The starting design was a 112-residue nanobody directed at a TIGR01244 family protein from Sphingomonadales, possibly a single domain of it. All structures and outcomes here were computed, and no affinity was measured.

Target: MTICKHLSPNLAVRPQLGPAEIGELAAQGFKGIINARPDDEEPGQPKSSELEAEANRHGLAYTHIPVIPGQATPDDGIRFAEALRQCDGKVISFCRSGARAASLWELAGKPQ

Starting design: EVQLVESGGGLVQAGGSLRLSCVASGITLEGSFNAWYRQPPGNERDWVATIFDDLTDYADSVKGRFTVSRDNAKNTLYLQMNSLEPEDTATYYCWDQRNRIWGQGTLVTVSS

This is the structural model for those sequences.
């Protein structure tokens, strides 16, 4: 079972997703995924395009807001807030550890 | 007055340890995204470590050697630095994202 941290009723953050976990997230009622991790940070890291394709197969919204560690911007926060508003339901966001995703939520004004 | 004040820097031999402190005044660190950055002489400021509640992440160059933590009762952010190397020589800064403020910095010099 993948551990995640719930930041609001409609948002959880977690470490890196694999493609195989996306079907499980859909079955749990998640409606969207926000990937905050740039491609190619680690060997073996799934590409955003692969995760997006799998999300689409399960009817999940997918947004990629790549953030270099320590370099999140207010514009990234705006994009994060928009992605949350576009989903009618629960969203999960990830990066390597979840910390960058949490940073974007804070920059977005901590939407419910 | 709102400020972040770093301390604990100094001269240390390679292989040694230091603990840096960052005390916040006029703001509360609990529930905020905090980070440590460092600026080596003549170089740009680089991200070192991030903490948000129990979520932490580290630059690859320090992972396994540095540990970030926060004592909410003391309103203080810490960076435990072990197995120090000459390339760790830098001025270390703490950062509070919610209020967008930097500390003044504390110099760490690692001699060979």

Residues are numbered sequentially along each chain, without an antibody scheme. The binder's CDR2 lay against target K5, the loop bearing R96 and S97, and the start of the following helix. CDR1 and CDR3 met that helix farther along, around S103 and E106, while framework residues Y37 and W47 covered the target loop at P69 and G70. Each mutant was made from, and compared with, the best design so far, called the incumbent.

## Mutant 1: L55F

Binder L55, in CDR2, packed against target K5 and A99. Following L55F, the binder was predicted to bind far more weakly. No reliable pose emerged, possibly because a rigid ring fitted poorly where the leucine had sat.

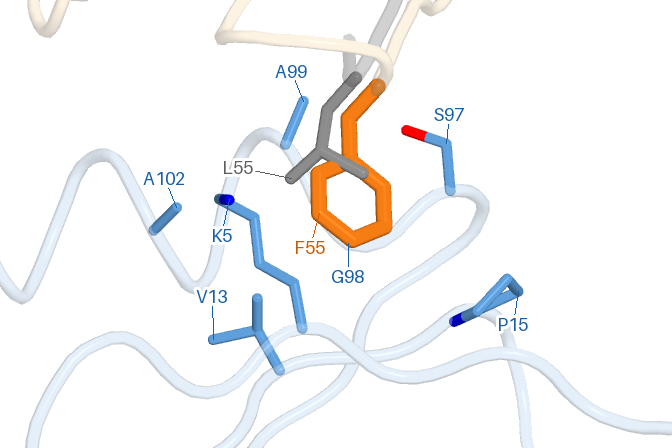
L55F near target K5, V13, A99 and A102, with the old side chain gray, the new one orange and target residues blue. These views use one predicted model apiece and draw its polar contacts as dashes; a bond that most other predictions lack is treated as absent in the text.

## Mutant 2: Q97T

Binder Q97, in CDR3, hydrogen-bonded to target S103 and E106 and rested against L107. The Q97T change severely hurt predicted binding. The complex could not be modelled with confidence; threonine was probably too short to reach the glutamine's partners.

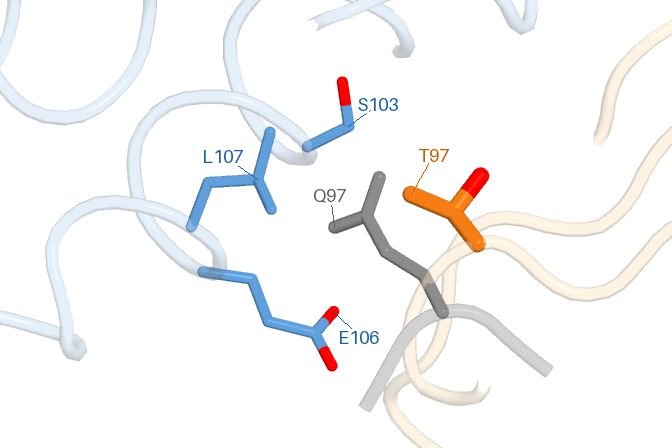
Q97T with target S103, E106 and L107.

## Mutant 3: F33L

Binder F33, in CDR1, packed on target S103, and its backbone hydrogen-bonded to E106. Given F33L, the binder was expected to bind better, and this mutant became the incumbent.

L33 kept the S103 contact without the backbone bond. Binder F52 gained packing on target A99 and S103, binder Y37 left G70 to bond with the P69 backbone, and binder G31 lost its bond to K110. The smaller side chain may have let the binder settle more snugly against the helix.

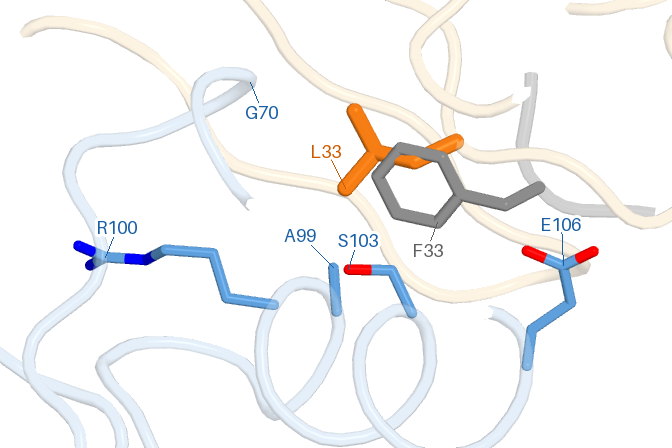
F33L with target A99, R100, S103 and E106.

## Mutant 4: Q97E

In the new incumbent, binder Q97 lay against target A72 and hydrogen-bonded to its backbone and to S103. The computed verdict on Q97E was a large loss in affinity. E97 made the same contacts, so these did not explain the result. Partly burying a charge, with a side chain that cannot donate hydrogen bonds, may have been costly.

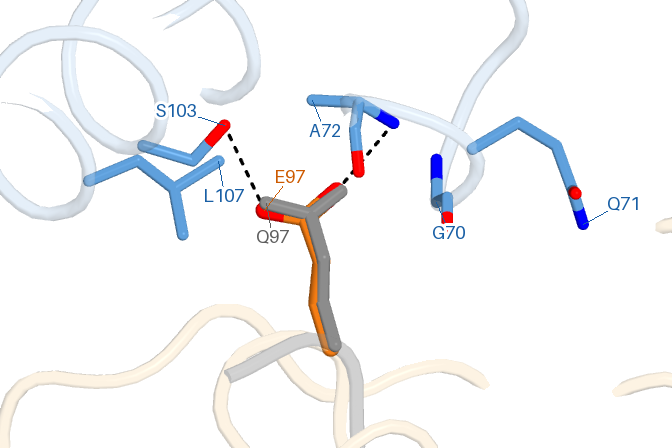
Q97E with target G70, Q71, A72 and S103.

## Mutant 5: F52G

Binder F52, in CDR2, covered target A99, A102, S103 and E106 on the helix. After F52G, predicted binding was much weaker. No dependable pose was found. The small alanine and serine side chains leave room for a flat ring, and removing it presumably left this surface uncovered.

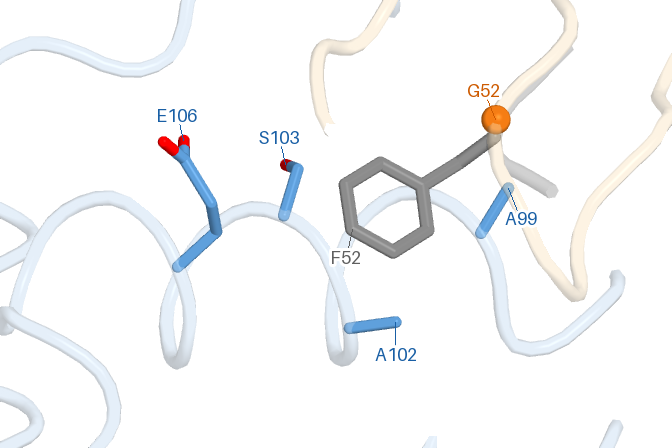
F52G, laid onto the earlier design's pose, with target A99, A102, S103 and E106.

## Mutant 6: L33P

Binder L33 rested on target S103. The L33P change greatly harmed modelled binding, and the binder's placement became uncertain. Proline restricts the backbone and lacks an amide hydrogen, so it may have distorted CDR1 as well as shortening the side chain.

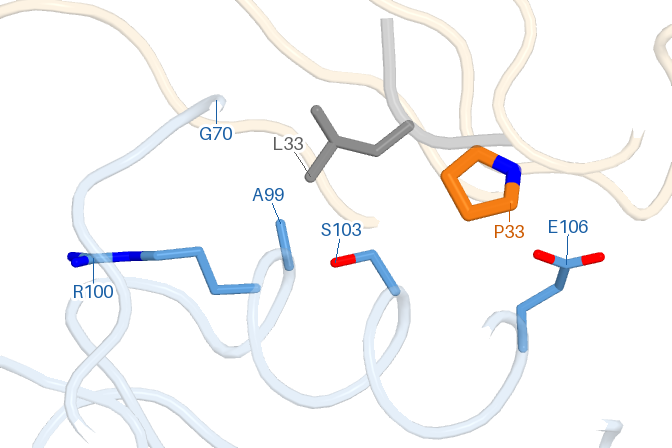
L33P with target A99, R100, S103 and E106.

## Mutant 7: F52S

This change again replaced the binder ring spanning target A99, A102, S103 and E106. With F52S, the binder was expected to bind worse. S52 touched only A99. Binder Q97 gained contacts with target G70 and the Q71 backbone, but these apparently could not offset the lost helix coverage.

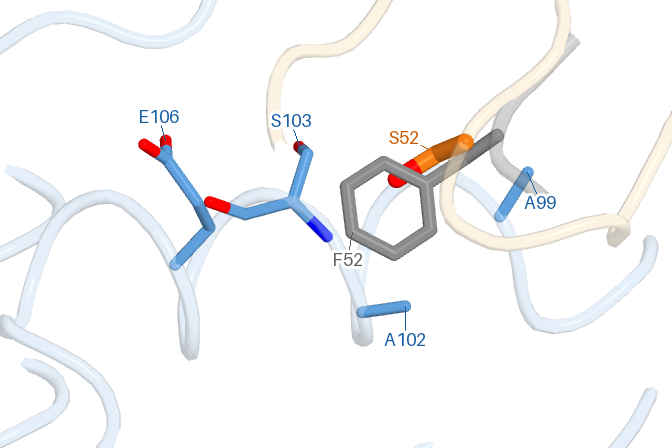
F52S with target A99, A102, S103 and E106.

## Mutant 8: Q97G

Binder Q97 linked the target loop at A72 to the helix at S103. For Q97G, the prediction was a steep drop in affinity. No credible pose remained, probably because glycine removed that link and loosened CDR3.

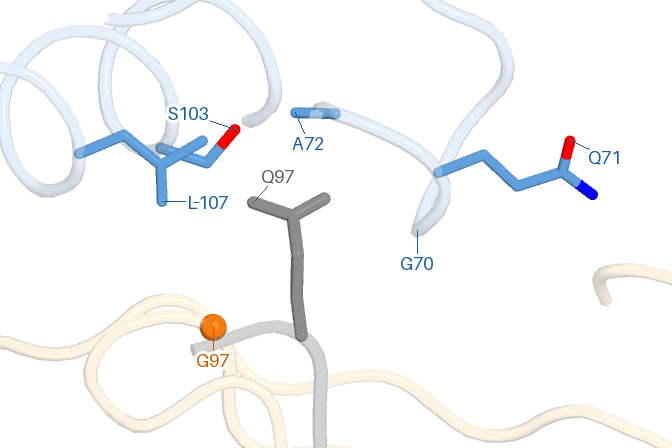
Q97G with target G70, Q71, A72 and S103.

## Mutant 9: L55N

In the incumbent, binder L55 packed against target K5, G98 and A99. Following L55N, modelled binding was far weaker, with no trustworthy pose. Asparagine is close to leucine in size but polar, and probably suited neither the alanine nor the hydrocarbon stem of the lysine.

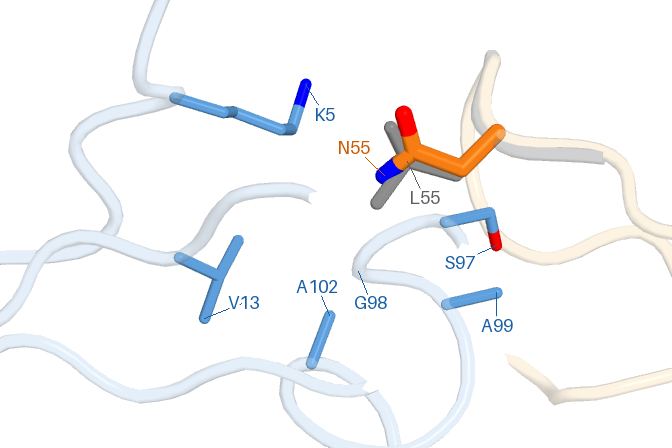
L55N, laid onto the earlier design's pose, with target K5, G98 and A99.

## Mutant 10: F52L

Here leucine replaced the binder phenylalanine lying across target A99, A102, S103 and E106. The F52L change badly hurt predicted binding, and the pose was unresolved. Hydrophobicity alone seemed insufficient, suggesting that the flat shape of the ring mattered. Why leucine fared worse than serine was unclear.

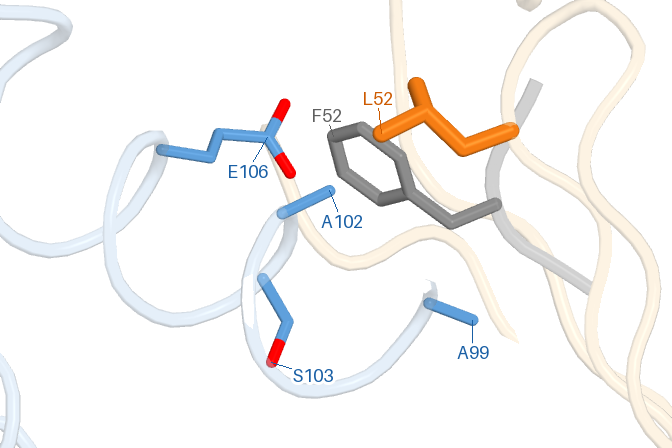
F52L with target A99, A102, S103 and E106.

## Mutant 11: D57S

Binder D57, in CDR2, packed against target R96 and S97 and formed a salt bridge with R96. Given D57S, the binder was expected to bind far worse. It could not be placed reliably, plausibly because a neutral hydroxyl was a poor substitute for a carboxylate beside the arginine.

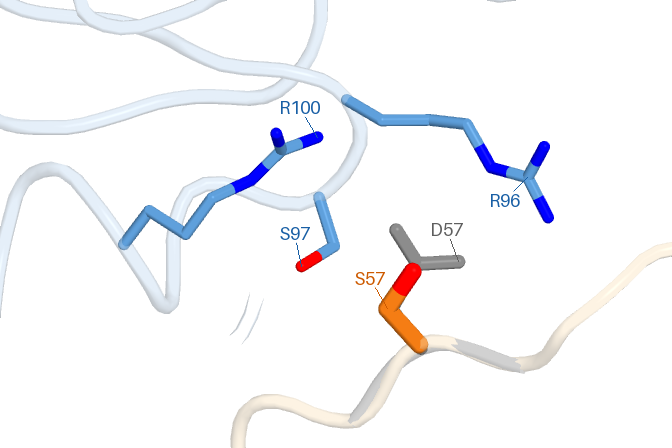
D57S, laid onto the earlier design's pose, with target R96, S97 and R100.

## Mutant 12: L55F

L55F was now tested in the F33L background, where binder L55 touched target K5, G98 and A99. The computed result was a loss in affinity, though milder than in the starting design. F55 kept those contacts and also reached target V13 and A102, but binder F52 lost its packing on A99. The larger residue may have crowded its neighbour, so wider contact did not mean a better fit.

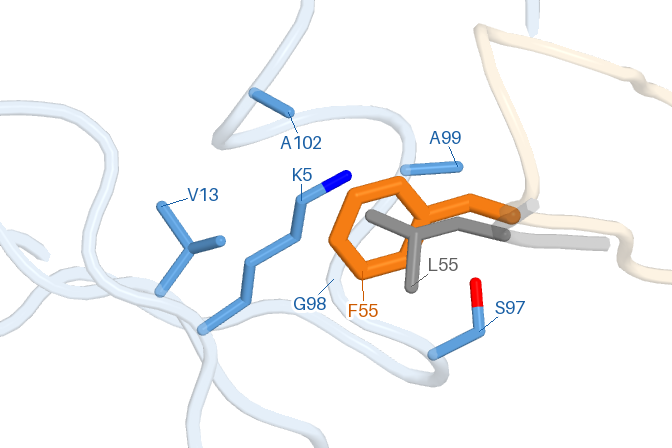
L55F with target K5, V13, G98, A99 and A102.

## Mutant 13: F52Y

This change added a hydroxyl to the binder ring contacting target A99, A102, S103 and E106. Following F52Y, the binder was predicted to bind about as strongly as before, and the incumbent stayed. Y52 preserved the same packing, and binder Q97 additionally touched target G70. Of the replacements at 52, only this aromatic one was tolerated, supporting a role for the ring.

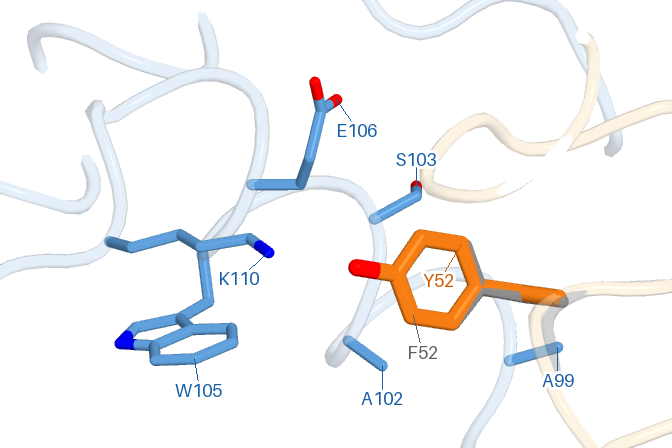
F52Y with target A99, A102, S103, W105, E106 and K110.

## Mutant 14: Q97L

The amide of binder Q97 bonded to the target A72 backbone and to S103. The Q97L change was highly damaging to predicted binding, leaving no convincing pose. Leucine offered similar bulk without hydrogen bonding. Together with the other replacements, this suggested that the site needed both reach and a neutral polar tip.

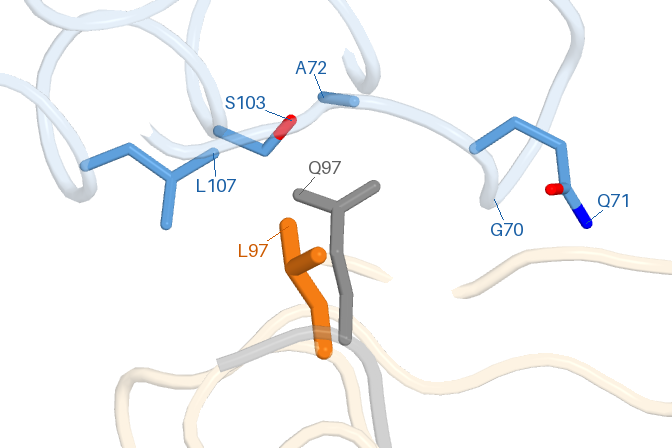
Q97L, laid onto the earlier design's pose, with target G70, Q71, A72 and S103.

## Mutant 15: G31I

Binder G31, in CDR1, only grazed target E106. With G31I, the binder was expected to bind much as before, and the change was not kept. I31 remained just as marginal, probably because this position lay at the rim with little to pack against.

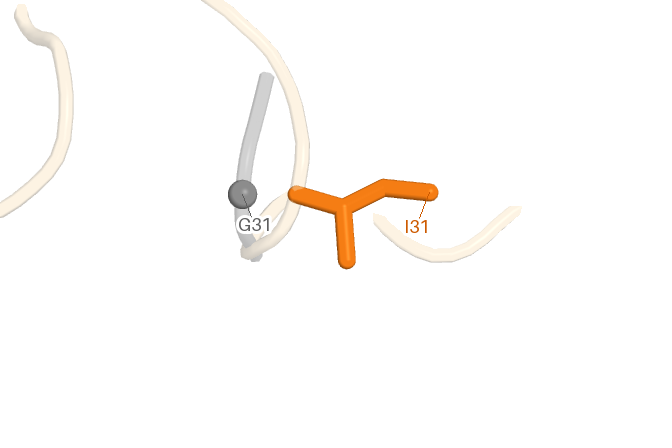
G31I, with no target residue close enough to be drawn.

## Mutant 16: D57E

Binder D57 sat against target R96 and S97, pairing with the charge of R96. The prediction for D57E was a loss in affinity. E57 formed salt bridges with target R96 and R100 but lost the close packing.

Binder G31, L33 and Y37 regained the starting design's bonds to target K110, E106 and G70, while Y37 lost P69 and binder F52 lost A99 and S103. The longer side chain appeared to undo the seating gained with F33L.

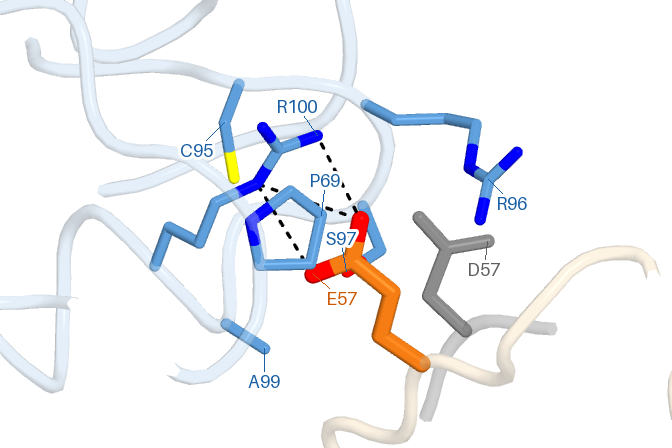
D57E with target R96, S97, A99 and R100.

## Mutant 17: G31N

Binder G31 had only a glancing contact with target E106. After G31N, predicted binding was essentially unchanged, and the incumbent was retained. N31 hydrogen-bonded to target K110, but such an exposed bond competes with water and probably added little.

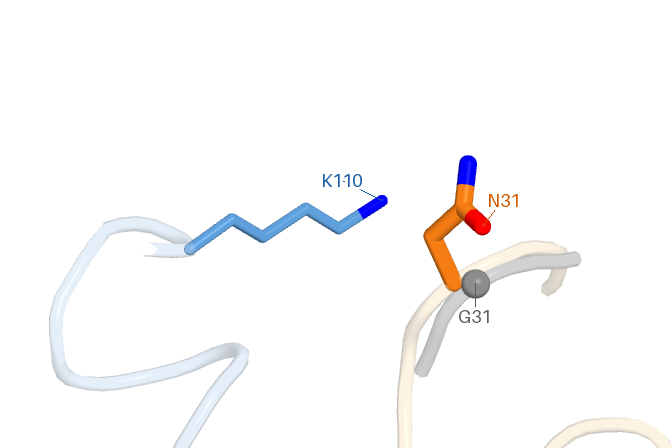
G31N with target K110.

## Mutant 18: S32H

Binder S32, in CDR1, had no persistent contact with the target. The S32H change helped predicted binding and was kept. H32 itself only brushed target E106, while binder Q97 gained packing on target G70 and a hydrogen bond to the Q71 backbone. The benefit may have been indirect, although Q97 made the same additions in the F52S mutant, so they were not a full explanation.

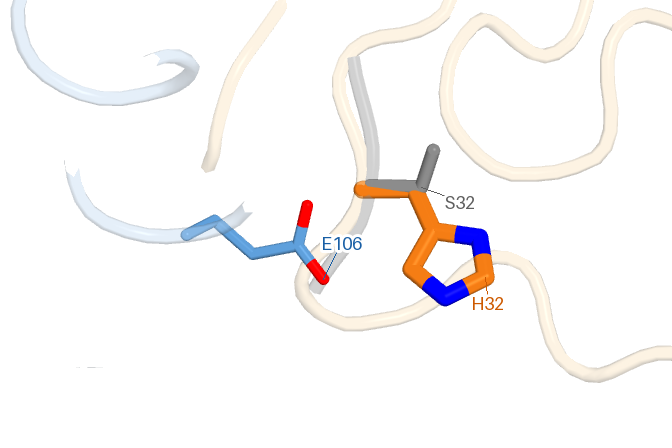
S32H with target E106.

## Final design and target preferences

The best design carried S32H/F33L. It had a confidently modelled interface and was predicted to bind far better than the starting design.

Final design: EVQLVESGGGLVQAGGSLRLSCVASGITLEGHLNAWYRQPPGNERDWVATIFDDLTDYADSVKGRFTVSRDNAKNTLYLQMNSLEPEDTATYYCWDQRNRIWGQGTLVTVSS

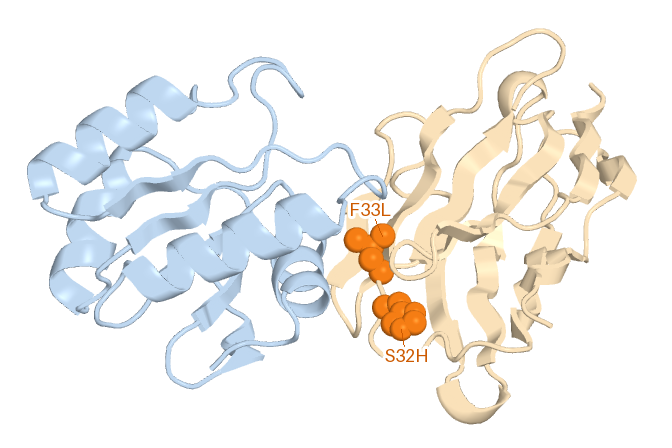
The whole final complex, with the target pale blue, the binder pale orange and side chains differing from the start as orange spheres.

The predictions favored an aromatic ring, phenylalanine or tyrosine, at binder position 52 to cover the target helix from A99 to E106. They favored leucine at 55 against target K5, G98 and A99, aspartate at 57 beside target R96, and glutamine at 97 joining the target's G70–A72 loop to S103. In CDR1, leucine was preferred at 33 and histidine over serine at 32, while 31 tolerated both replacements tried.

The final model also held salt bridges from binder D54, D60 and R98 to target K5, R96 and E106, respectively, with binder Y37 and W47 at target P69. These positions were not varied, so their importance remained untested.

The predictions disfavored losing the ring at 52, a larger or polar residue at 55, a neutral or longer one at 57, proline at 33, and shortening, charging or removing the polar tip at 97. Overall, they favored a close fit along the helix and its neighbouring loops over extra contacts that disturbed that fit.